Researcher: The target is the SecDF P1 head subdomain-containing protein from Celeribacter.

Target sequence: MRSLFPFLFVAVLSGCTPSKPAVSFVAKDTTSLVVYSDQIKSAKLLSPEDQYTNDTHYVISITLDDEAAQEFASFSQDRVGETIDVRVCGATVVSPYLQSAIYGGMFQMTAPDQDEAKRMRSILLGKVECPQH

Starting minibinder: QLEPDNIELFVLQRVENGKRIFTFILKPKGAKGKDGVVTAESDSYEEALEKLLEKLPPEVQERVREMVENPEYIPRWVPPKQ

Here is the predicted structure of the unmutated complex.
């Protein structure tokens, strides 16, 4: 019954390299953690109905994948009681104080208007490249 | 509508006039608008938490204390104005 033919089918999968850094966290001692767009499970614009304070205009809710969440938990745990810089496209967006480790890989950032929130979300998800100039 | 197994906790940070302000926001999961939402704020993290707890029934207080000790809250970071 058996027909042995030496045809070797190699499935060619075009592997994409990881996209550009989406967000980075920089401590005072210059230690940094870089999160790439393919490590972001979701970045959602929250509707106005989900806003609960007058100080929040537009909210981007970010969830990291499990591996990045673990790395961020370790990064934040080592730096409780410190201020870190959060950077997008090489620019510091916010410098939060870390009151405790962040284990869930979830955090939220605000933006001043809807267009900036949409742009930041697109950059985080790797759909738009950082501006070069 | 706040029950120990059906709540989300957020901790907002902002800087106003050189002062860091912490705001706790506790809401029922799936709630829309401000109904059922409890908030408290202070320039002291511990004081803001205490103010929040004072507004809650004991079983919810216990869950919130667990959440902050085993970080299940969601930080929300607000850039400075300007």
């Amino acid at each position: 019954m058996r027909s042995l033919f030496p045809f070797l089918f190699v499935a060619v999968l075009s592997g994409c390299t990881p996209s550009k850094p989406a967000v980075s966290f920089v401590a005072k001692d210059t230690t940094s953690l870089v999160v790439y767009s393919d490590q972001i499970k979701s970045a959602k614009l929250l509707s106005p109905e989900d806003q609960y304070t007058n100080d929040t205009h537009y909210v981007i809710s970010i969830t990291l994948d499990d591996e990045a969440a673990q790395e961020f938990a370790s990064f934040s745990q080592d730096r409780v009681g410190e201020t870190i810089d959060v950077r997008v496209c090489g620019a510091t967006v916010v410098s939060p104080y870390l009151q405790s480790a962040i284990y869930g890989g979830m955090f939220q950032m605000t933006a001043p208007d809807q267009d900036e929130a949409k742009r930041m979300r697109s950059i985080l998800l790797g759909k738009v490249e950082c501006p070069q100039h | 509508q706040l029950e120990p197994d059906n709540i989300e906790l957020f901790v907002l940070q902002r800087v106003e006039n050189g002062k860091r302000i912490f705001t706790f926001i506790l809401k029922p999961k799936g709630a829309k608008g401000k109904d059922g939402v409890v908030t408290a704020e202070s320039d002291s993290y511990e004081e803001a938490l205490e103010k929040l707890l004072e507004k809650l029934p004991p079983e919810v207080q216990e869950r919130v204390r667990e959440m902050v000790e085993n970080p299940e809250y969601i930080p929300r970071w607000v850039p400075p104005k300007q």

Modeller: All structures and binding effects here are computed estimates that experiments would have to confirm.

Researcher: The first trial makes two edits in the binder's strands, R20K and R76K. What happens?

Modeller: They are predicted to weaken binding greatly, so the starting design remains the baseline. R20 hydrogen-bonds to the backbone of target S95 and rests against Y97, while R76 hydrogen-bonds to target Q108 and lies against T110. Lysine keeps the charge but lacks arginine's flat, branched tip, which may matter. The variant cannot be placed reliably, so its contacts are unknown.

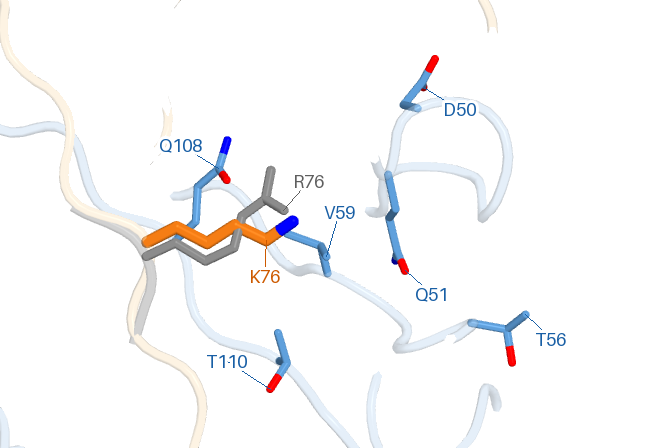
R76K near target Q108 and T110, with the old side chain gray, the new one orange and target residues blue. Dashes in these pictures mark polar contacts in a single prediction; the text follows the consensus of the predictions, so the two can differ.

Researcher: What about L12H and P75Y, in the binder's first and fourth strands?

Modeller: This pair is expected to hurt and is dropped. Position 12 only grazes the target either way. Y75 keeps proline's backbone hydrogen bond with target Q108 and adds bonds to Q99 and S100, but loses contact with F107. Binder I74 also loses target F107, and W77 loses target F72, so the new polar contacts may come at the cost of hydrophobic packing.

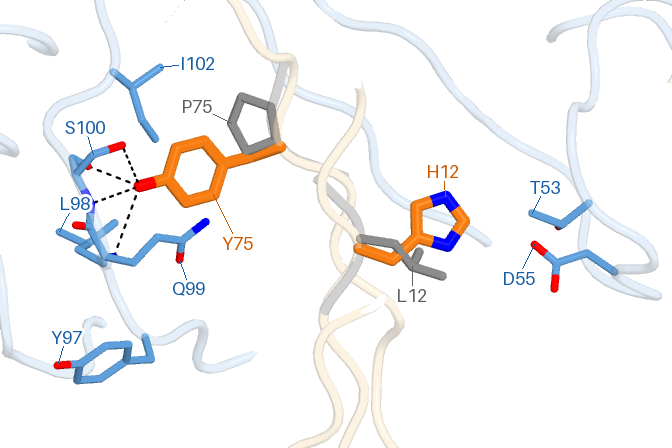
P75Y and L12H with target T53, D55, Q99, S100 and I102.

Researcher: And V37F in a loop, with I74L in the fourth strand?

Modeller: Binding is predicted to be severely impaired, with no dependable placement on the target. In the baseline, V37 touches target Y52, and I74 lies against target M106, F107 and Q108. Both replacements are hydrophobic, so size or shape may be the problem.

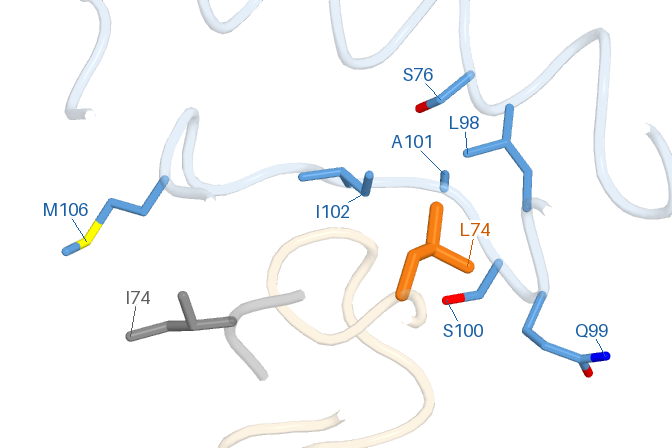
I74L laid onto the earlier design's pose, near target I102 and M106.

Researcher: How do the loop edit G33K and the strand edit W77Y fare?

Modeller: They are expected to hurt badly, leaving the pose uncertain. G33 merely brushes the target, but W77 sits among target F25, F72, V86, V94, P96, I102 and F107, and its backbone pairs with Q108 and T110. A smaller, more polar tyrosine probably fills that hydrophobic pocket poorly, though replacing a flexible glycine could also contribute.

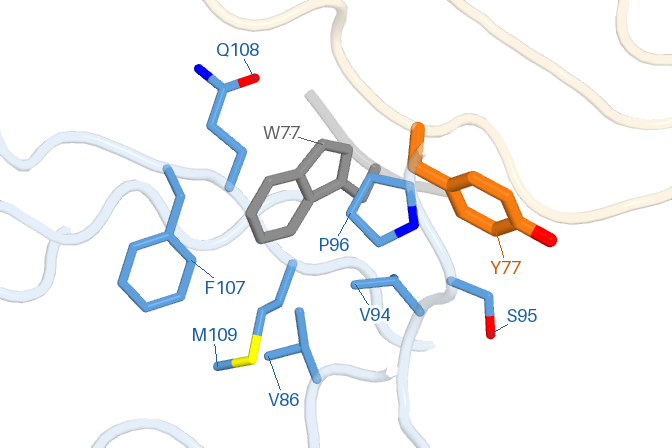
W77Y among target V86, V94, P96 and F107.

Researcher: What does V37M do alone?

Modeller: It is predicted to weaken binding sharply, and no convincing complex emerges. Methionine and phenylalanine both extend further than valine, so this spot beside target Y52 may need a compact, branched residue.

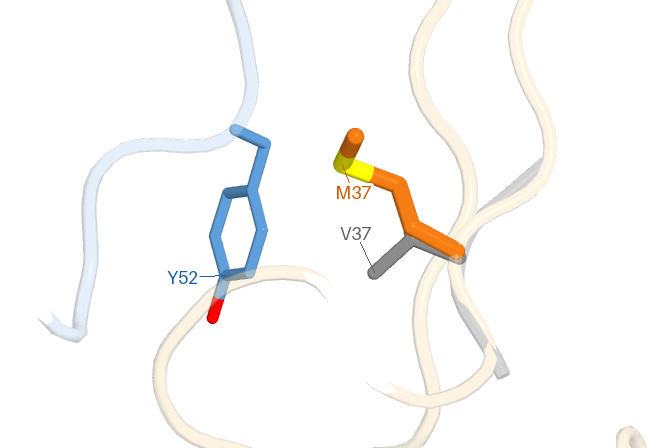
V37M laid onto the earlier design's pose, beside target Y52.

Researcher: Next come K27F in the second strand and Y45F in the helix.

Modeller: A large impairment of binding is predicted, with no trustworthy pose. K27 both rests on target Y52 and hydrogen-bonds to it, a bond phenylalanine's side chain cannot make. Y45 lies against target Q99 and loses its hydroxyl. Either change could be responsible.

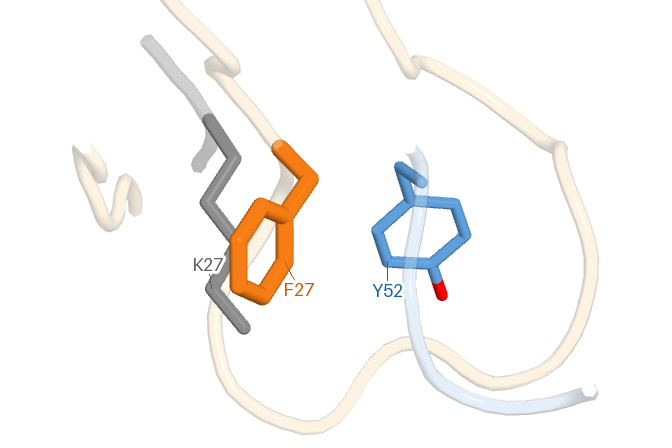
K27F beside target Y52.

Researcher: What if the second strand takes I25L and K27M?

Modeller: These are expected to hurt heavily, and the binder's position is unresolved. I25 contacts target Y52 and T53, and leucine moves its branch point. Methionine resembles lysine in length but lacks the charged tip. The fit around target Y52 may depend on either detail.

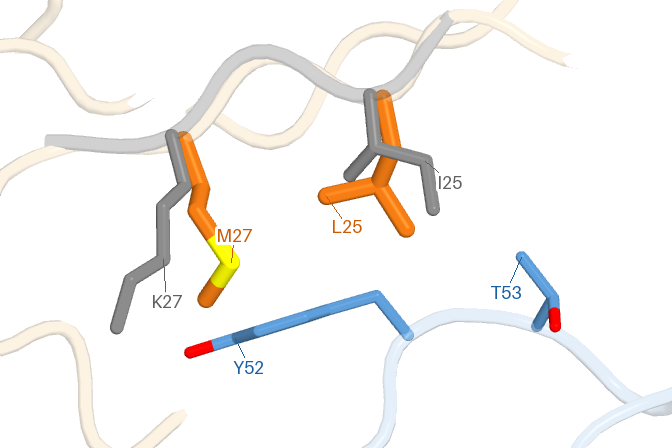
I25L and K27M laid onto the earlier design's pose, near target Y52 and T53.

Researcher: And R76K paired with the loop edit K32E?

Modeller: Binding is predicted to weaken greatly, without a credible pose. K32 just skims target E49, and glutamate would bring like charges together. R76K may also disturb the bond to target Q108, but it has not been tried alone.

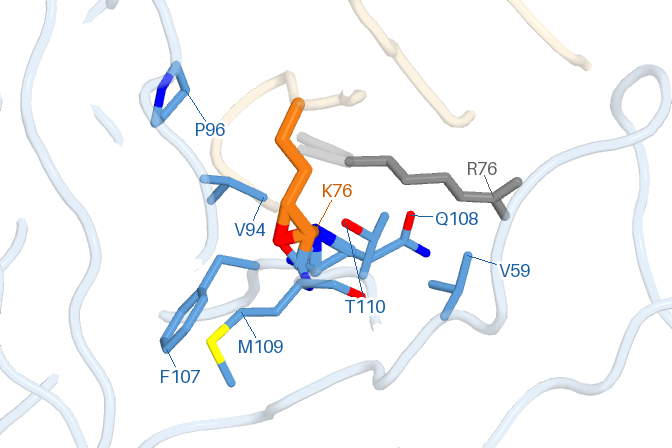
R76K near target V59, Q108 and T110.

Researcher: How about Q13L and R20V, in the first two strands?

Modeller: They are predicted to impair binding severely, and the complex is poorly defined. Q13 and R20 hydrogen-bond to the backbone of target Y97 and S95, respectively, and both lean on Y97. Hydrocarbon side chains cannot make those bonds, a plausible cause.

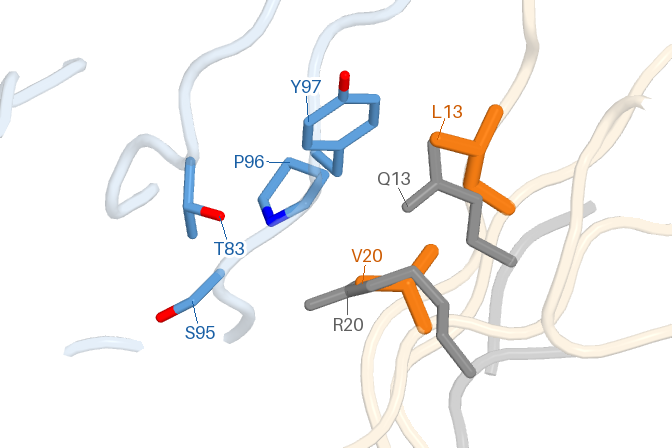
R20V and Q13L near target S95, P96 and Y97.

Researcher: What comes of the strand edits I25V and R76L?

Modeller: They are expected to hurt substantially, with no reliable binding arrangement. Valine offers less surface to target Y52 and T53, and leucine cannot replace arginine's hydrogen bond to target Q108. Their effects cannot be separated.

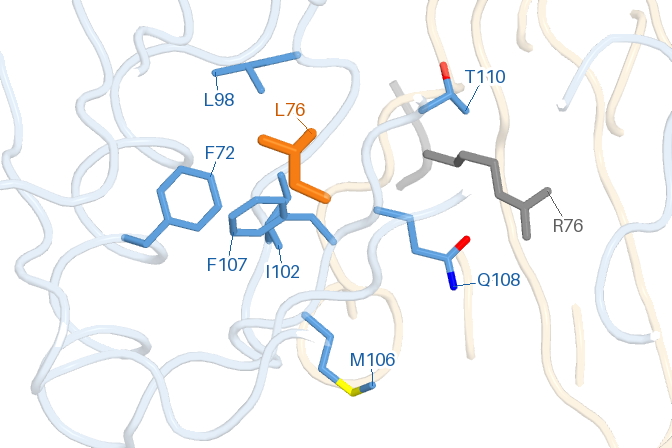
R76L laid onto the earlier design's pose, near target Q108 and T110.

Researcher: And V15I with A40G, in the first and third strands?

Modeller: Together they are predicted to strengthen binding, and both enter the baseline. Neither position touches the target steadily, before or after. Elsewhere, binder P79 trades target T110 for V93. The contacts do not explain the gain, which may arise within the binder's fold.

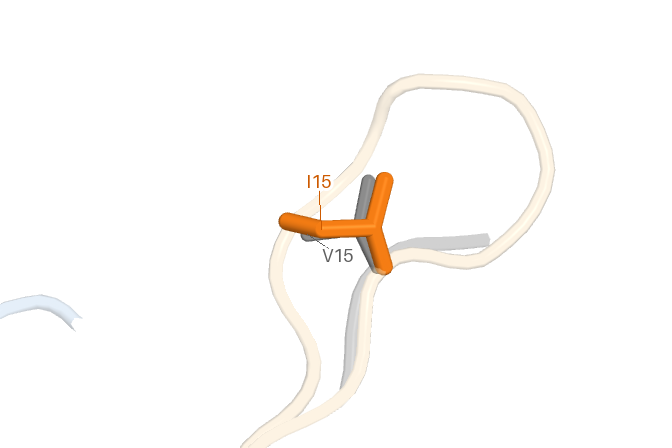
V15I, with no target residue close enough to be drawn.

Researcher: On that baseline, what do the loop edits K34R and Y73W do?

Modeller: They are expected to hurt, so neither is kept. Position 34 shifts from target Q51 to Y52. W73 touches target S100 but lacks tyrosine's hydrogen bond to it. That may matter, as may the separation of binder I74 from target F107 and of P79 from target V93.

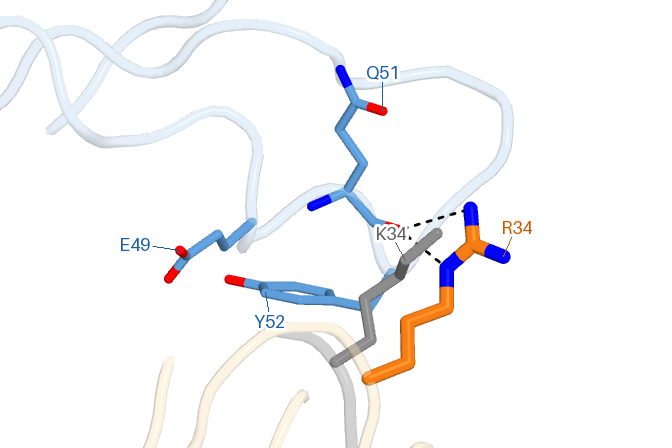
K34R near target E49, Q51 and Y52.

Researcher: What about Q13N by itself?

Modeller: It is predicted to weaken binding drastically, leaving the placement in doubt. Asparagine keeps the amide but is one carbon shorter, and may not reach the backbone of target Y97. Taken with Q13L, this suggests the position needs both length and polarity.

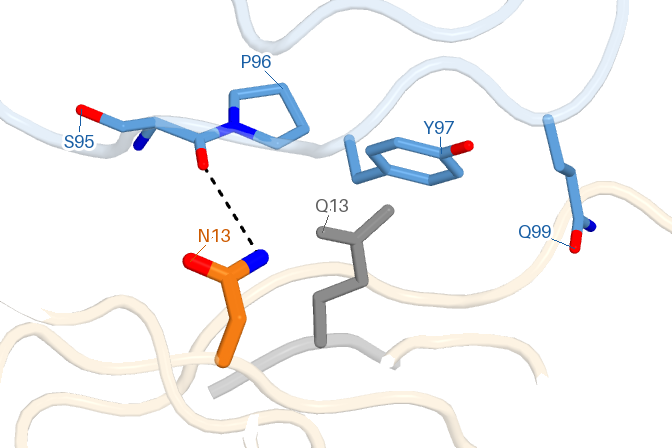
Q13N near target P96, Y97 and Q99.

Researcher: Now I7V in the first strand and P75N in the fourth?

Modeller: These are predicted to improve binding, and both join the baseline. Position 7 has no lasting target contact either way. N75 gives up proline's packing on target I102 and F107, keeps the backbone bond with Q108 and adds a hydrogen bond to Q99. Binder Q13, K34 and P71 gain contacts with target P96, Y52 and S100, respectively, while I74 loses target F107. A small amide may suit this polar edge, though I7V could share the credit.

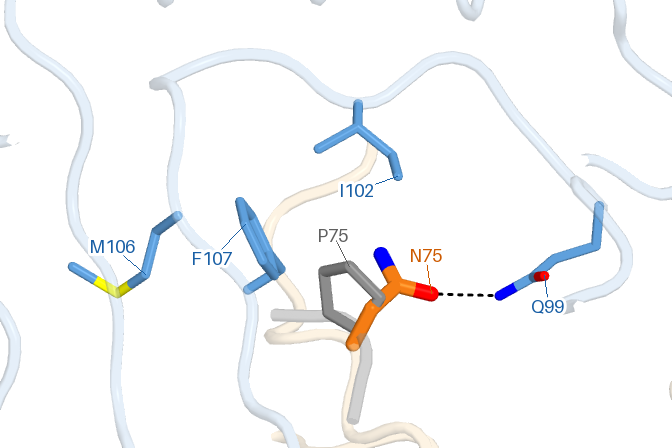
P75N near target Q99, I102 and F107.

Researcher: What is the effect of Y73R?

Modeller: It is expected to hurt greatly, and no clear pose is found. Y73 now hydrogen-bonds to target Q99 and S100 and rests against Q99. Considering Y73W too, tyrosine's rigid ring may place its hydroxyl where neither replacement can put a bonding group.

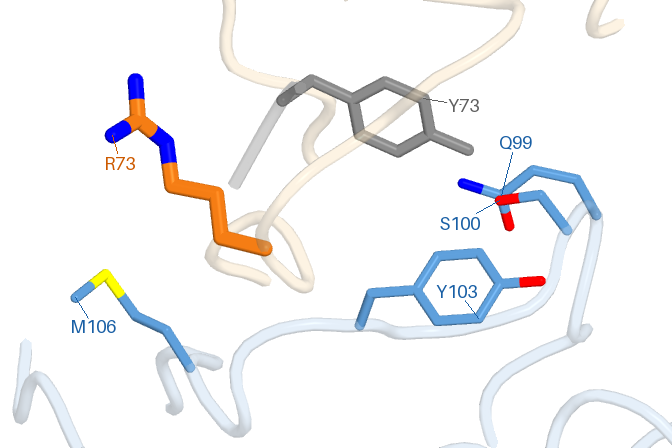
Y73R laid onto the earlier design's pose, near target Q99 and S100.

Researcher: And the strand edits F22I and N75Q?

Modeller: Binding is predicted to stay about the same, so the baseline stands. I22 loses phenylalanine's contact with target Y97. Q75 bonds to target S100 instead of Q99, touches I102 and keeps the backbone bond with Q108, while binder I74 regains target F107. Gains and losses may cancel.

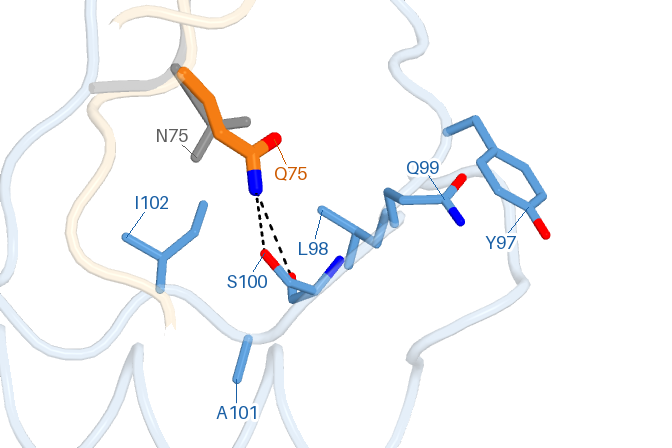
N75Q near target Q99, S100 and I102.

Researcher: What about P79A, in the loop after the fourth strand?

Modeller: This edit is expected to help and is carried into the baseline. Proline's packing against target V93 and T110 gives way to a backbone hydrogen bond to T110. Alanine has the backbone NH that proline lacks and allows more flexibility, either of which may favor that bond. Binder I25, R76 and V78 gain contacts with target T53, Q51 and T110, respectively, while F10 loses target Q108.

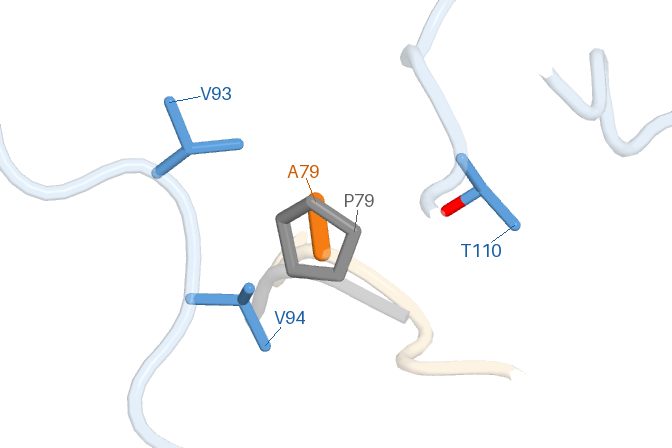
P79A near target V93, V94 and T110.

Researcher: How do F22L and N75Y compare with that baseline?

Modeller: They are predicted to impair binding greatly. L22 leaves target Y97 and only grazes Q99. Y75 bonds to the backbone of target Q99 and S100, but binder Q13 and Y73 lose their bonds to Q99, and P71 loses target S100. Losing the Y97 contact was tolerated in the F22I trial, whereas both trials with Y75 are expected to hurt, so the bulky ring is the likelier, though unproven, cause.

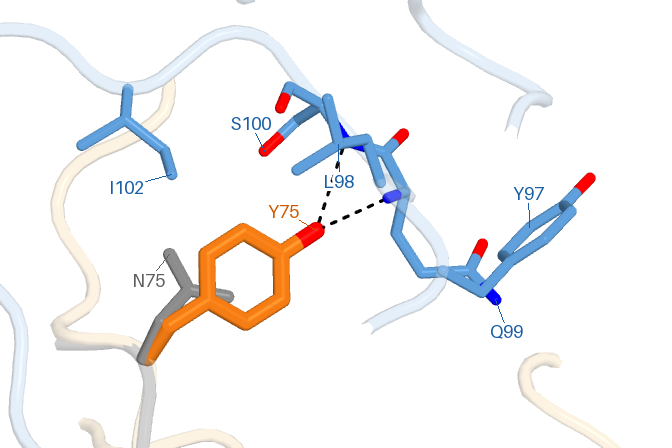
N75Y near target Y97, Q99, S100 and I102.

Researcher: And the strand edits R20N and R76M?

Modeller: Binding is predicted to weaken markedly, and the baseline is unchanged. N20 loses the bond to target S95 and scarcely reaches Y97. M76 lies against target H57, V59 and Q108 but lacks arginine's bonds to Q51 and Q108. Binder Q13 and F22 also lose contacts on the target's P96 to Q99 loop. Packing apparently cannot replace the lost hydrogen bonds.

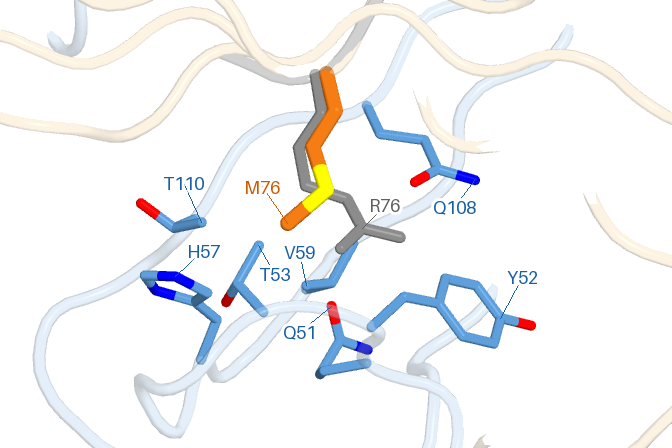
R76M near target Q51, H57, V59 and Q108.

Researcher: Which design is best overall?

Modeller: The one carrying I7V, V15I, A40G, P75N and P79A. It is predicted to bind far more strongly than the start, with a confidently modelled interface.

Final sequence: QLEPDNVELFVLQRIENGKRIFTFILKPKGAKGKDGVVTGESDSYEEALEKLLEKLPPEVQERVREMVENPEYINRWVAPKQ

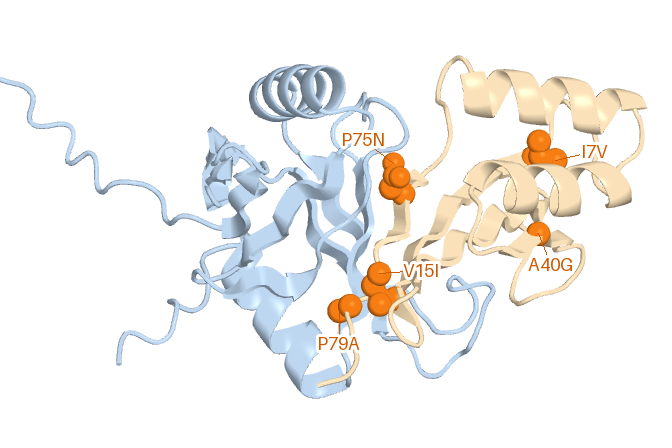
The final complex, with the target pale blue, the binder pale orange and side chains that differ from the start as orange spheres.

Researcher: What does this target want from a binder?

Modeller: The predictions favor a binder strand pairing with target Q108 and T110, with tryptophan at binder position 77 filling the hydrophobic pocket. Around it, they favor isoleucine at 74, a modest amide at 75, arginine at 76 and alanine rather than proline at 79. The target loop from S95 to S100 appears to want well-placed hydrogen bonds from binder Q13, R20 and Y73. Near target Y52 and T53, the predictions favor keeping binder I25, K27 and V37.

They disfavor shortening or removing those polar groups, enlarging position 37 and putting tyrosine at 75, and even conservative swaps can be costly. Support is clearest at binder positions 13, 37, 73 and 79, where single edits isolate the effect. The other preferences are inferred from paired edits.